The starting design was an antibody Fv, with heavy (HC) and light (LC) variable domains, modelled against a tautomerase-like protein from Pseudomonas.

Target sequence: MPTINIRSGFLGISEKKKIALKVARELKGHGLDPAHCMVIFSALDEDSVFSAGLSMPINHGDSKKSRVFFIRASIAASRDQFFRKDFATQLFNFFNAQFADVFFYLQYEDVFPESVFYSTGEALNNAAIKG

Starting design: VH: EVQLQQSGPGLVKPSQTLSLTCAISGDSNAISKHIWNWIRQSPSRGLEWLGRTDSRVGLDNDYAVSVKSRITINPDTSKNQFSLQLNSVTPEDTAVYYCARSGEPANPWSGHVFLDVWGQGTMVTVSS VL: QAVVTQPASVSGSPGQSITISCTGTSSDISGYNKVSWYQQHPGKAPKLIIYETSNRASGISYRFSGSKSGNTASLTISGLQAEDEANYYCSSFYRKLSFGGGTKVTVL

Modelled complex:
Amino acid sequence: MPTINIRSGFLGISEKKKIALKVARELKGHGLDPAHCMVIFSALDEDSVFSAGLSMPINHGDSKKSRVFFIRASIAASRDQFFRKDFATQLFNFFNAQFADVFFYLQYEDVFPESVFYSTGEALNNAAIKG
Amino acid sequence: EVQLQQSGPGLVKPSQTLSLTCAISGDSNAISKHIWNWIRQSPSRGLEWLGRTDSRVGLDNDYAVSVKSRITINPDTSKNQFSLQLNSVTPEDTAVYYCARSGEPANPWSGHVFLDVWGQGTMVTVSS
Amino acid sequence: QAVVTQPASVSGSPGQSITISCTGTSSDISGYNKVSWYQQHPGKAPKLIIYETSNRASGISYRFSGSKSGNTASLTISGLQAEDEANYYCSSFYRKLSFGGGTKVTVL
């Protein structure tokens, strides 16, 4: 159950939809089920991020579009380096094409399937499957 | 007891459209629950995946690059079937065509990347 | 050109074990559990025997087992029987489903 957490400046609904669709396509391309993948957007206020003691601009002034994308991708610890590099590269290329002067940061958070619990409304499931 | 029953003509003339249908029995409303594939097999190319449709999600169909400009796969939920259209066929499209269902992964970290139920196959010859 | 490679043929005597290899790139094999194996008798549709690298499909004999190491997946048939004489295909997934060229198994 990959979960992609995106913290950014302002995104309109159309931009959120495009980003979510891109993430779903890339995960599907690696053989994952897009129905089990989530993208979560969180907005950052100005003066919420500091680097080198200075406030980092979150949005372009006139366009009010995001200048920053901080991405935490929670994935199974067993995912290999090819997946990690390809997924990050494809997302970077997408953001770089869609937004101007983008700061792009992606970090993987490794999770163990046995530590993941979820429900679709019927029963509580554990993400670990033992054959 | 899910079964896939194929139908369609076995002979198609060059430049025409090949049309095949796959009907599902043993699972009502199966089209909207699963991922549905077309595959073909010939002596020169072996098994070749052509594409799939997934009505569970809001993504476009996936098609093999070799046929992407000529292929359409259409789900039909009301008839519990799905179809293949391949335009502008040539003799190189002569093959046995199979429909197949993608199998359910064993865990939610896996995807639908294998074919667990297959149709009986339809031999299609493209010749004048 | 095939994304994954299999030997053209493998033979064995009844009761022996044989192994069929399926070799690809890191995108095809070494990733998460994407390899599947199909058995095809002459004139029949392929039948799924192994999915997700090592899981047996429903109704498949425990004589069939799957594994992988690095960029090579393997199908092992133990206790070889005459009915095992067929073509065997591996498949993997990256952006598309890709099949190997097939391996003809002959029971001597």

All structures and binding changes here were computed, and none was measured in the lab. Numbering runs sequentially along each chain, and residues without an HC or LC label belong to the target.

In CDR-H3, HC Trp109 lay against a largely nonpolar patch formed by Met1, Pro2, Ala76, Val111, Pro113, Val116 and Ala127. In CDR-H2, HC Arg56 formed a salt bridge with Asp33, while HC Val57 and HC Leu59 gathered around Pro34. The framework residue HC Asp62 paired with Lys28. In CDR-L3, LC Phe93 and LC Tyr94 covered the stretch from Gly29 to Gly31, and LC Arg95 reached both Glu26 and Asp86.

## Round 1: HC W109V, LC F93Q

Carrying HC W109V and LC F93Q, the binder was predicted to bind far worse than the parent, meaning the best design so far. HC Trp109 had filled the nonpolar patch, and LC Phe93 had rested on Gly29 and Gly31. The variant could not be placed reliably, so its contacts were unknown. Losing two aromatic surfaces plausibly cost packing, but the effects could not be separated.

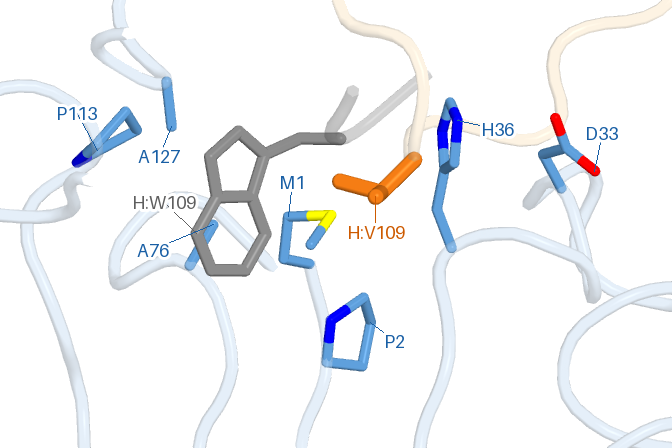
HC W109V is overlaid on the parent's pose, with the old side chain gray, the new one orange and target residues including Met1, Ala76 and Pro113 blue. These views use one predicted model apiece and draw its polar contacts as dashes; the text counts only contacts that most of the models share.

## Round 2: LC R95G

The predicted affinity of the LC R95G variant came out far behind the parent's. The arginine had made salt bridges with Glu26 and Asp86 and a backbone hydrogen bond with Gly29. No dependable pose emerged for the variant. Glycine offers no charge to either acid, and it may also have loosened the loop.

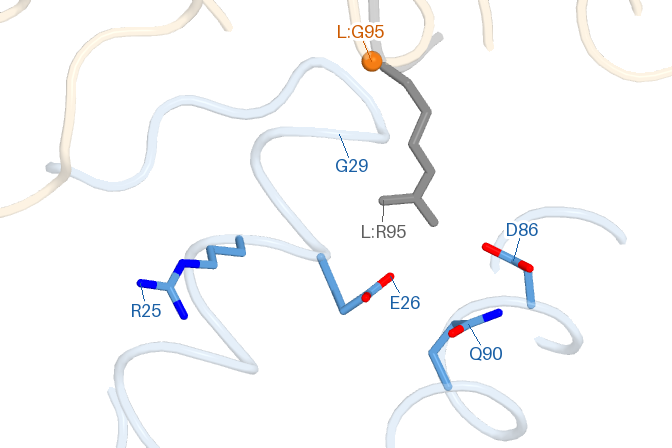
LC R95G is shown with target Arg25, Glu26, Gly29, Asp86 and Gln90.

## Round 3: HC G58V, LC Y94F

Our model estimated that HC G58V with LC Y94F left binding about the same, and the parent stayed. HC position 58 only grazed Leu21 before and after. LC Phe94 kept the ring against His30 and Phe82 but lost the hydrogen bond to Asp86, while LC Arg95 added contact with Gly29. This suggested that the tyrosine hydroxyl was dispensable.

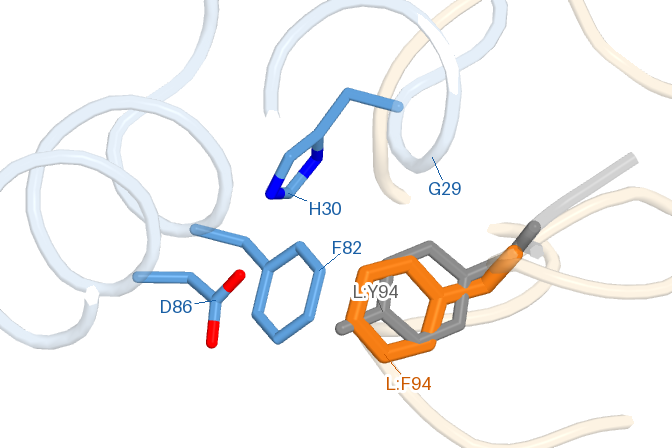
LC Y94F is shown with target Gly29, His30, Phe82 and Asp86.

## Round 4: HC V57W

With HC V57W in place, the modelled binder appeared to underperform the parent. Valine had touched both Pro34 and Ala35, whereas tryptophan kept only Ala35. HC Leu59 also lost Ala24, although HC Asp54 gained a salt bridge with Lys28. The bulky ring probably disturbed the fit of CDR-H2.

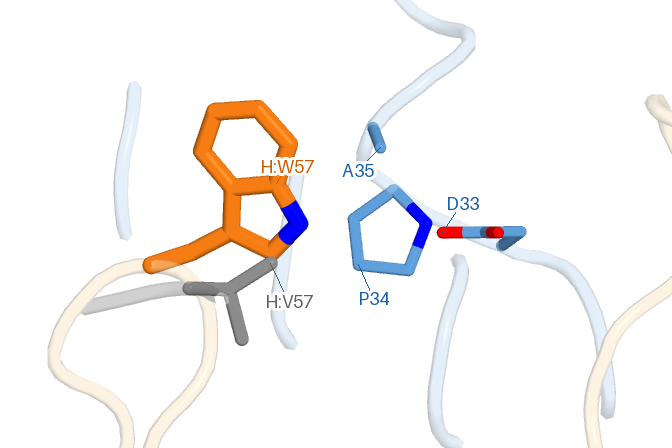
HC V57W is shown with target Asp33, Pro34 and Ala35.

## Round 5: HC R56L

Carrying HC R56L, the binder was expected to bind far worse than the parent. Uncharged leucine could not replace the arginine's salt bridge with Asp33. That loss was the likely cause, though the variant's placement was too uncertain to show new contacts.

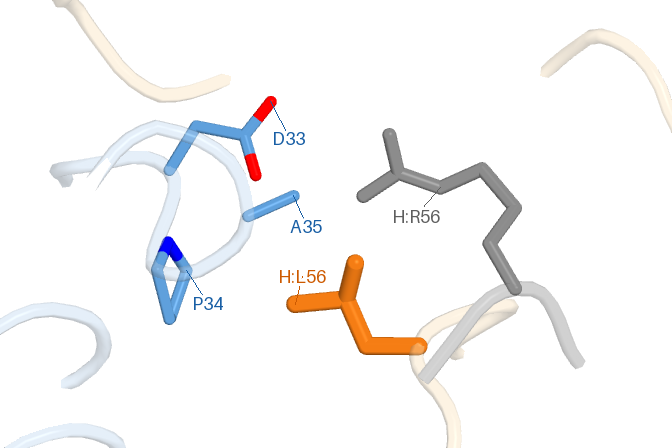
HC R56L is shown with target Asp33, Pro34 and Ala35.

## Round 6: HC G58K, LC S27V

The computed affinity of the variant with HC G58K and LC S27V came out about even with the parent's, and neither edit was kept. HC Lys58 brushed Leu21 just as glycine had. LC Ser27 had sat against Phe82, while valine only skimmed it. Both positions seemed to be at a tolerant edge of the interface.

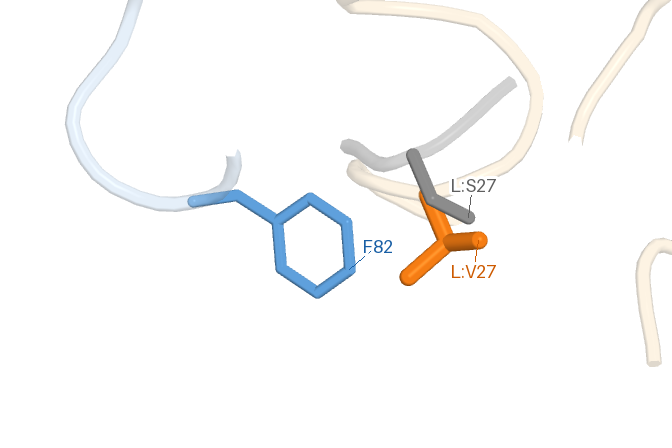
LC S27V is shown with target Phe82.

## Round 7: HC P108S

Our model estimated that HC P108S boosted binding, and the variant became the parent. Proline had lain against Met1 and Ala127. Serine contacted His36 and Tyr118, hydrogen-bonded through its backbone to His36, and made another hydrogen bond to the backbone of Ala127. Unlike proline, serine has a backbone NH and a hydroxyl, which probably suited the polar groups bordering the tryptophan's patch.

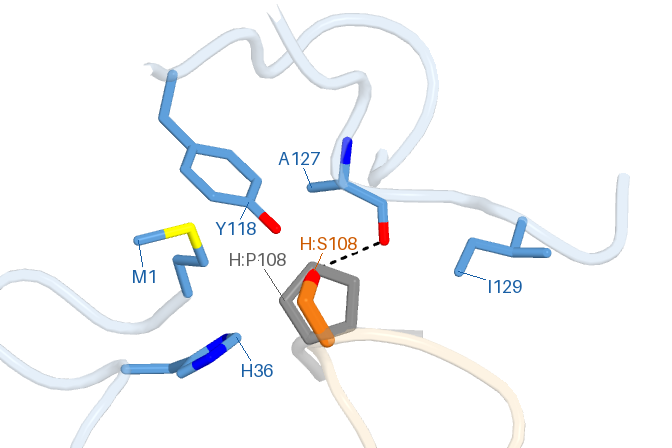
HC P108S is shown with target Met1, His36, Tyr118, Ala127 and Ile129.

## Round 8: HC L59Q, HC D60L

With HC L59Q and HC D60L in place, the binder was predicted to fall far short of the parent. HC Leu59 had nestled against Ala24, Lys28 and Pro34, and in this parent HC Asp60 paired with Arg25. Neither replacement held a consistent contact, and HC Val57 lost Pro34 and Ala35. Removing a nonpolar anchor and a charge together apparently released this part of CDR-H2.

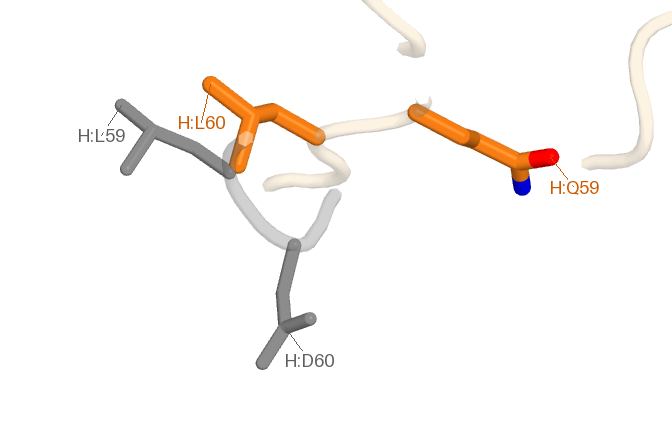
HC L59Q and HC D60L are shown with the old binder overlaid on the new pose and no target residue near enough to draw.

## Round 9: LC S30G, LC K96T

Carrying LC S30G and LC K96T, the binder was predicted to bind better than the parent, and both edits were carried forward. LC Ser30 had hydrogen-bonded to Asp80 at the start but had no stable contact by this stage, and glycine only grazed that residue. LC position 96 made no lasting contact before or after. The contacts did not explain the gain, and neither edit could be credited alone.

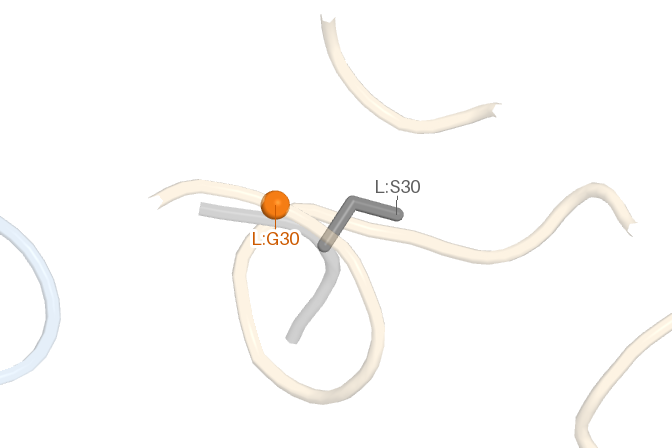
LC S30G is shown with no target residue near enough to draw.

## Round 10: HC W109V, HC H112E

The modelled affinity of the variant with HC W109V and HC H112E came out far behind the parent's. Valine kept the backbone hydrogen bond to Arg79 but reached only Ala76 and Pro113 of the broad nonpolar patch. HC His112 had rested on Asp33, where glutamate now brought negative charges together. HC Arg52 also came near the like-charged Lys28. Lost packing and repulsion may both have contributed.

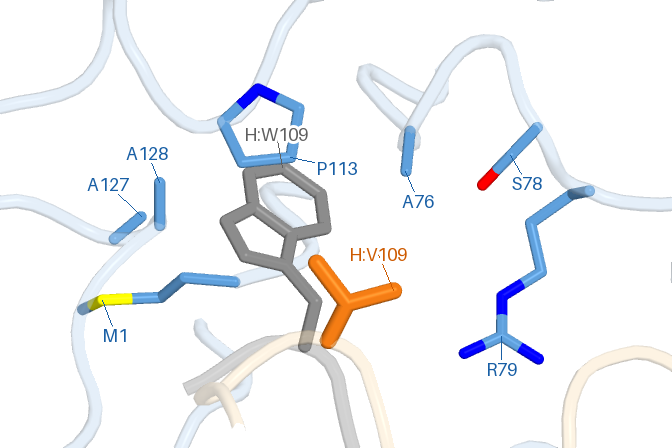
HC W109V is shown with target residues including Met1, Ala76, Arg79 and Pro113.

## Round 11: HC N107S

Our model estimated that HC N107S made no appreciable difference to binding, so the parent stayed. Asparagine and serine both lay against Ala128, suggesting that either small polar side chain was enough.

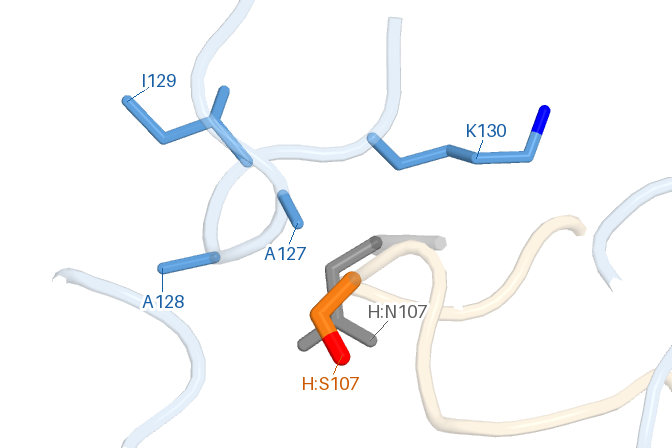
HC N107S is shown with target Ala127, Ala128, Ile129 and Lys130.

## Round 12: HC R56K, HC A106R

With HC R56K and HC A106R in place, the binder appeared to underperform the parent in the prediction. HC position 106 kept its backbone hydrogen bond with Lys130, but HC Lys56 lost the salt bridge with Asp33 despite retaining a positive charge. Arginine's reach and forked tip may have mattered there, although a cost from HC A106R could not be excluded.

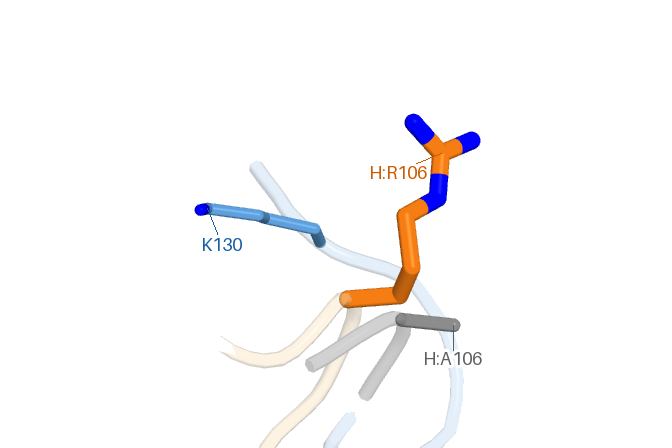
HC A106R is shown with target Lys130.

## Round 13: LC A57P

Carrying LC A57P, the binder was expected to bind much like the parent, and the edit was not kept. This CDR-L2 position had no consistent target contact with either side chain. A salt bridge appeared elsewhere, between HC Glu104 and Lys130, without evident benefit.

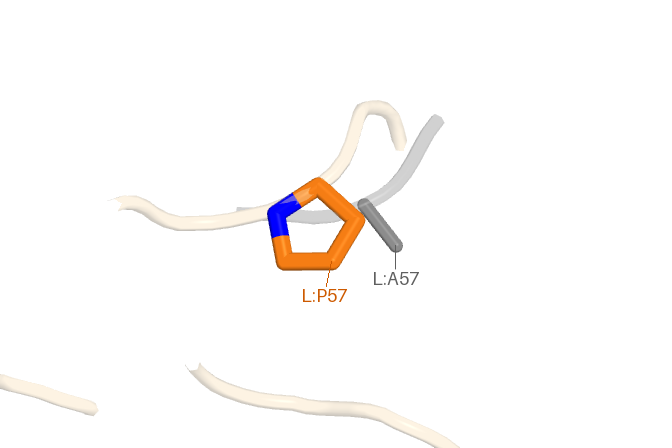
LC A57P is shown with no target residue near enough to draw.

## Round 14: HC R56K, LC F93L

The predicted affinity of the variant with HC R56K and LC F93L came out far behind the parent's. Lysine again failed to hold Asp33, and leucine only skimmed Lys28, Gly29 and Gly31. Elsewhere, HC Asp60 and HC Ser108 lost backbone hydrogen bonds to Lys28 and Ala127 respectively, HC Asn107 left Ala128, and HC Arg52 approached Lys28.

Glycines leave the backbone exposed, which may suit a flat ring better than a branched side chain. The larger drop than in round 12 hinted at a role for LC Phe93, but did not isolate it.

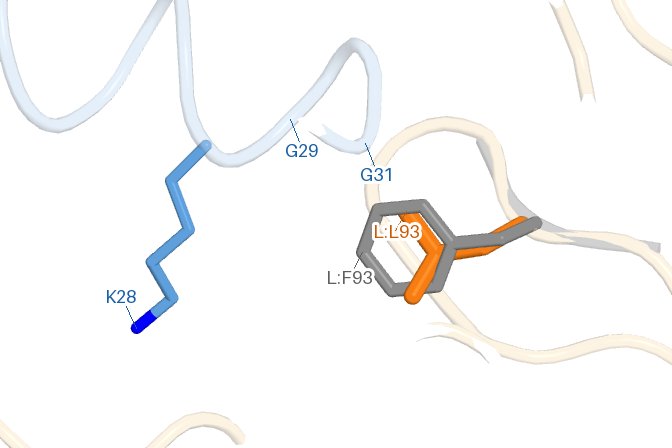
LC F93L is shown with target Lys28, Gly29 and Gly31.

## Round 15: HC D60L, LC G30R

Our model estimated that HC D60L with LC G30R diminished binding. HC Leu60 preserved the backbone hydrogen bond to Lys28. LC Arg30 reached Phe82, where glycine had only brushed Asp80, and LC Ser27 lost its own contact with Phe82. Removing an acid near the basic Arg25 and Lys28, or crowding CDR-L1, could have been responsible, but the contacts did not settle it.

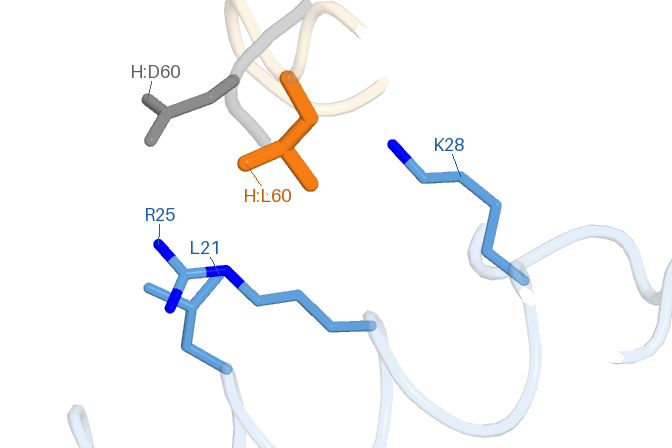
HC D60L is shown with target Leu21, Arg25 and Lys28.

## Round 16: HC L59Q, HC D60F

With HC L59Q and HC D60F in place, the binder was predicted to underperform the parent by a wide margin. Glutamine gave up the leucine's packing, and phenylalanine traded the backbone hydrogen bond to Lys28 for glancing contact with Leu21 and Lys28. HC Val57 again left Pro34 and Ala35, and HC Ser108 lost its backbone bond with Ala127, though HC Glu104 paired with Lys130. The resemblance to round 8 pointed to HC L59Q, but that edit was never tested alone.

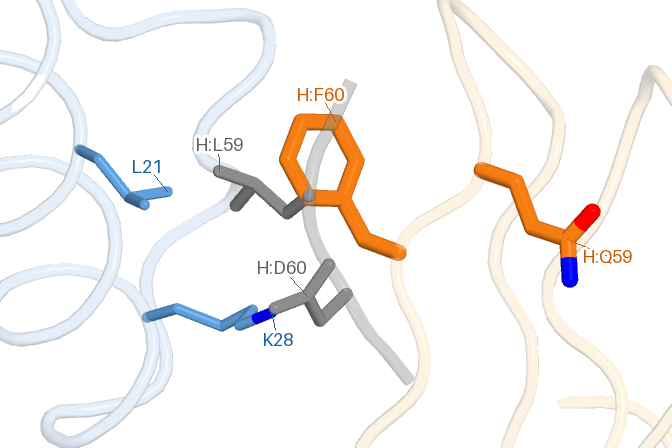
HC L59Q and HC D60F are shown with target Leu21 and Lys28, with the old binder overlaid on the new pose.

## The resulting design

The best design came from round 9 and carried HC P108S, LC S30G and LC K96T. It was predicted to bind far better than the start, with moderate confidence in the modelled interface.

Final design: VH: EVQLQQSGPGLVKPSQTLSLTCAISGDSNAISKHIWNWIRQSPSRGLEWLGRTDSRVGLDNDYAVSVKSRITINPDTSKNQFSLQLNSVTPEDTAVYYCARSGEPANSWSGHVFLDVWGQGTMVTVSS VL: QAVVTQPASVSGSPGQSITISCTGTSSDIGGYNKVSWYQQHPGKAPKLIIYETSNRASGISYRFSGSKSGNTASLTISGLQAEDEANYYCSSFYRTLSFGGGTKVTVL

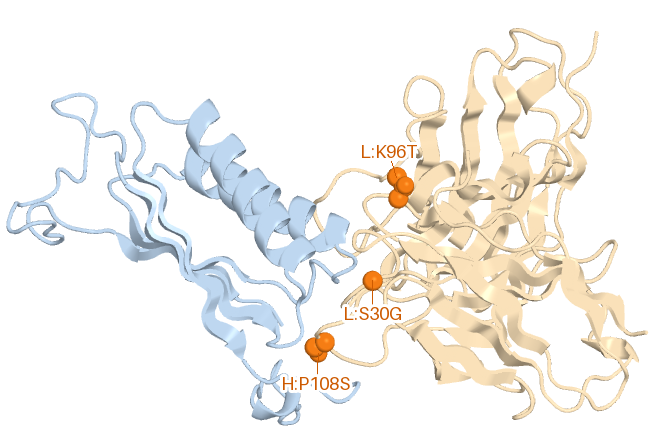
The whole final complex is shown with the target pale blue, the binder pale orange and the side chains that differ from the start as orange spheres.

## What this target wants

The predictions favored a large aromatic at HC 109 to cover the nonpolar patch, with serine preferred to proline beside it at HC 108. In the final model, that serine hydrogen-bonded with Met1, Tyr118 and Ala127. They also favored arginine at HC 56 for Asp33 and at LC 95 for Glu26 and Asp86, compact nonpolar side chains at HC 57 and HC 59 around Pro34, and a flat ring at LC 93 over Gly29 and Gly31. The evidence for HC 59, HC 109 and LC 93 came only from paired edits, as did the unexplained benefit of LC Gly30 with LC Thr96.

The substitutions tried at HC 58, HC 107, LC 27, LC 57 and LC 94 were tolerated. The predictions argued against replacing either arginine or putting a bulky ring at HC 57. With less certainty about each individual edit, they also disfavored shrinking HC Trp109, removing the ring at LC 93, making HC 59 polar, making HC 60 nonpolar, and placing an acid at HC 112 next to Asp33.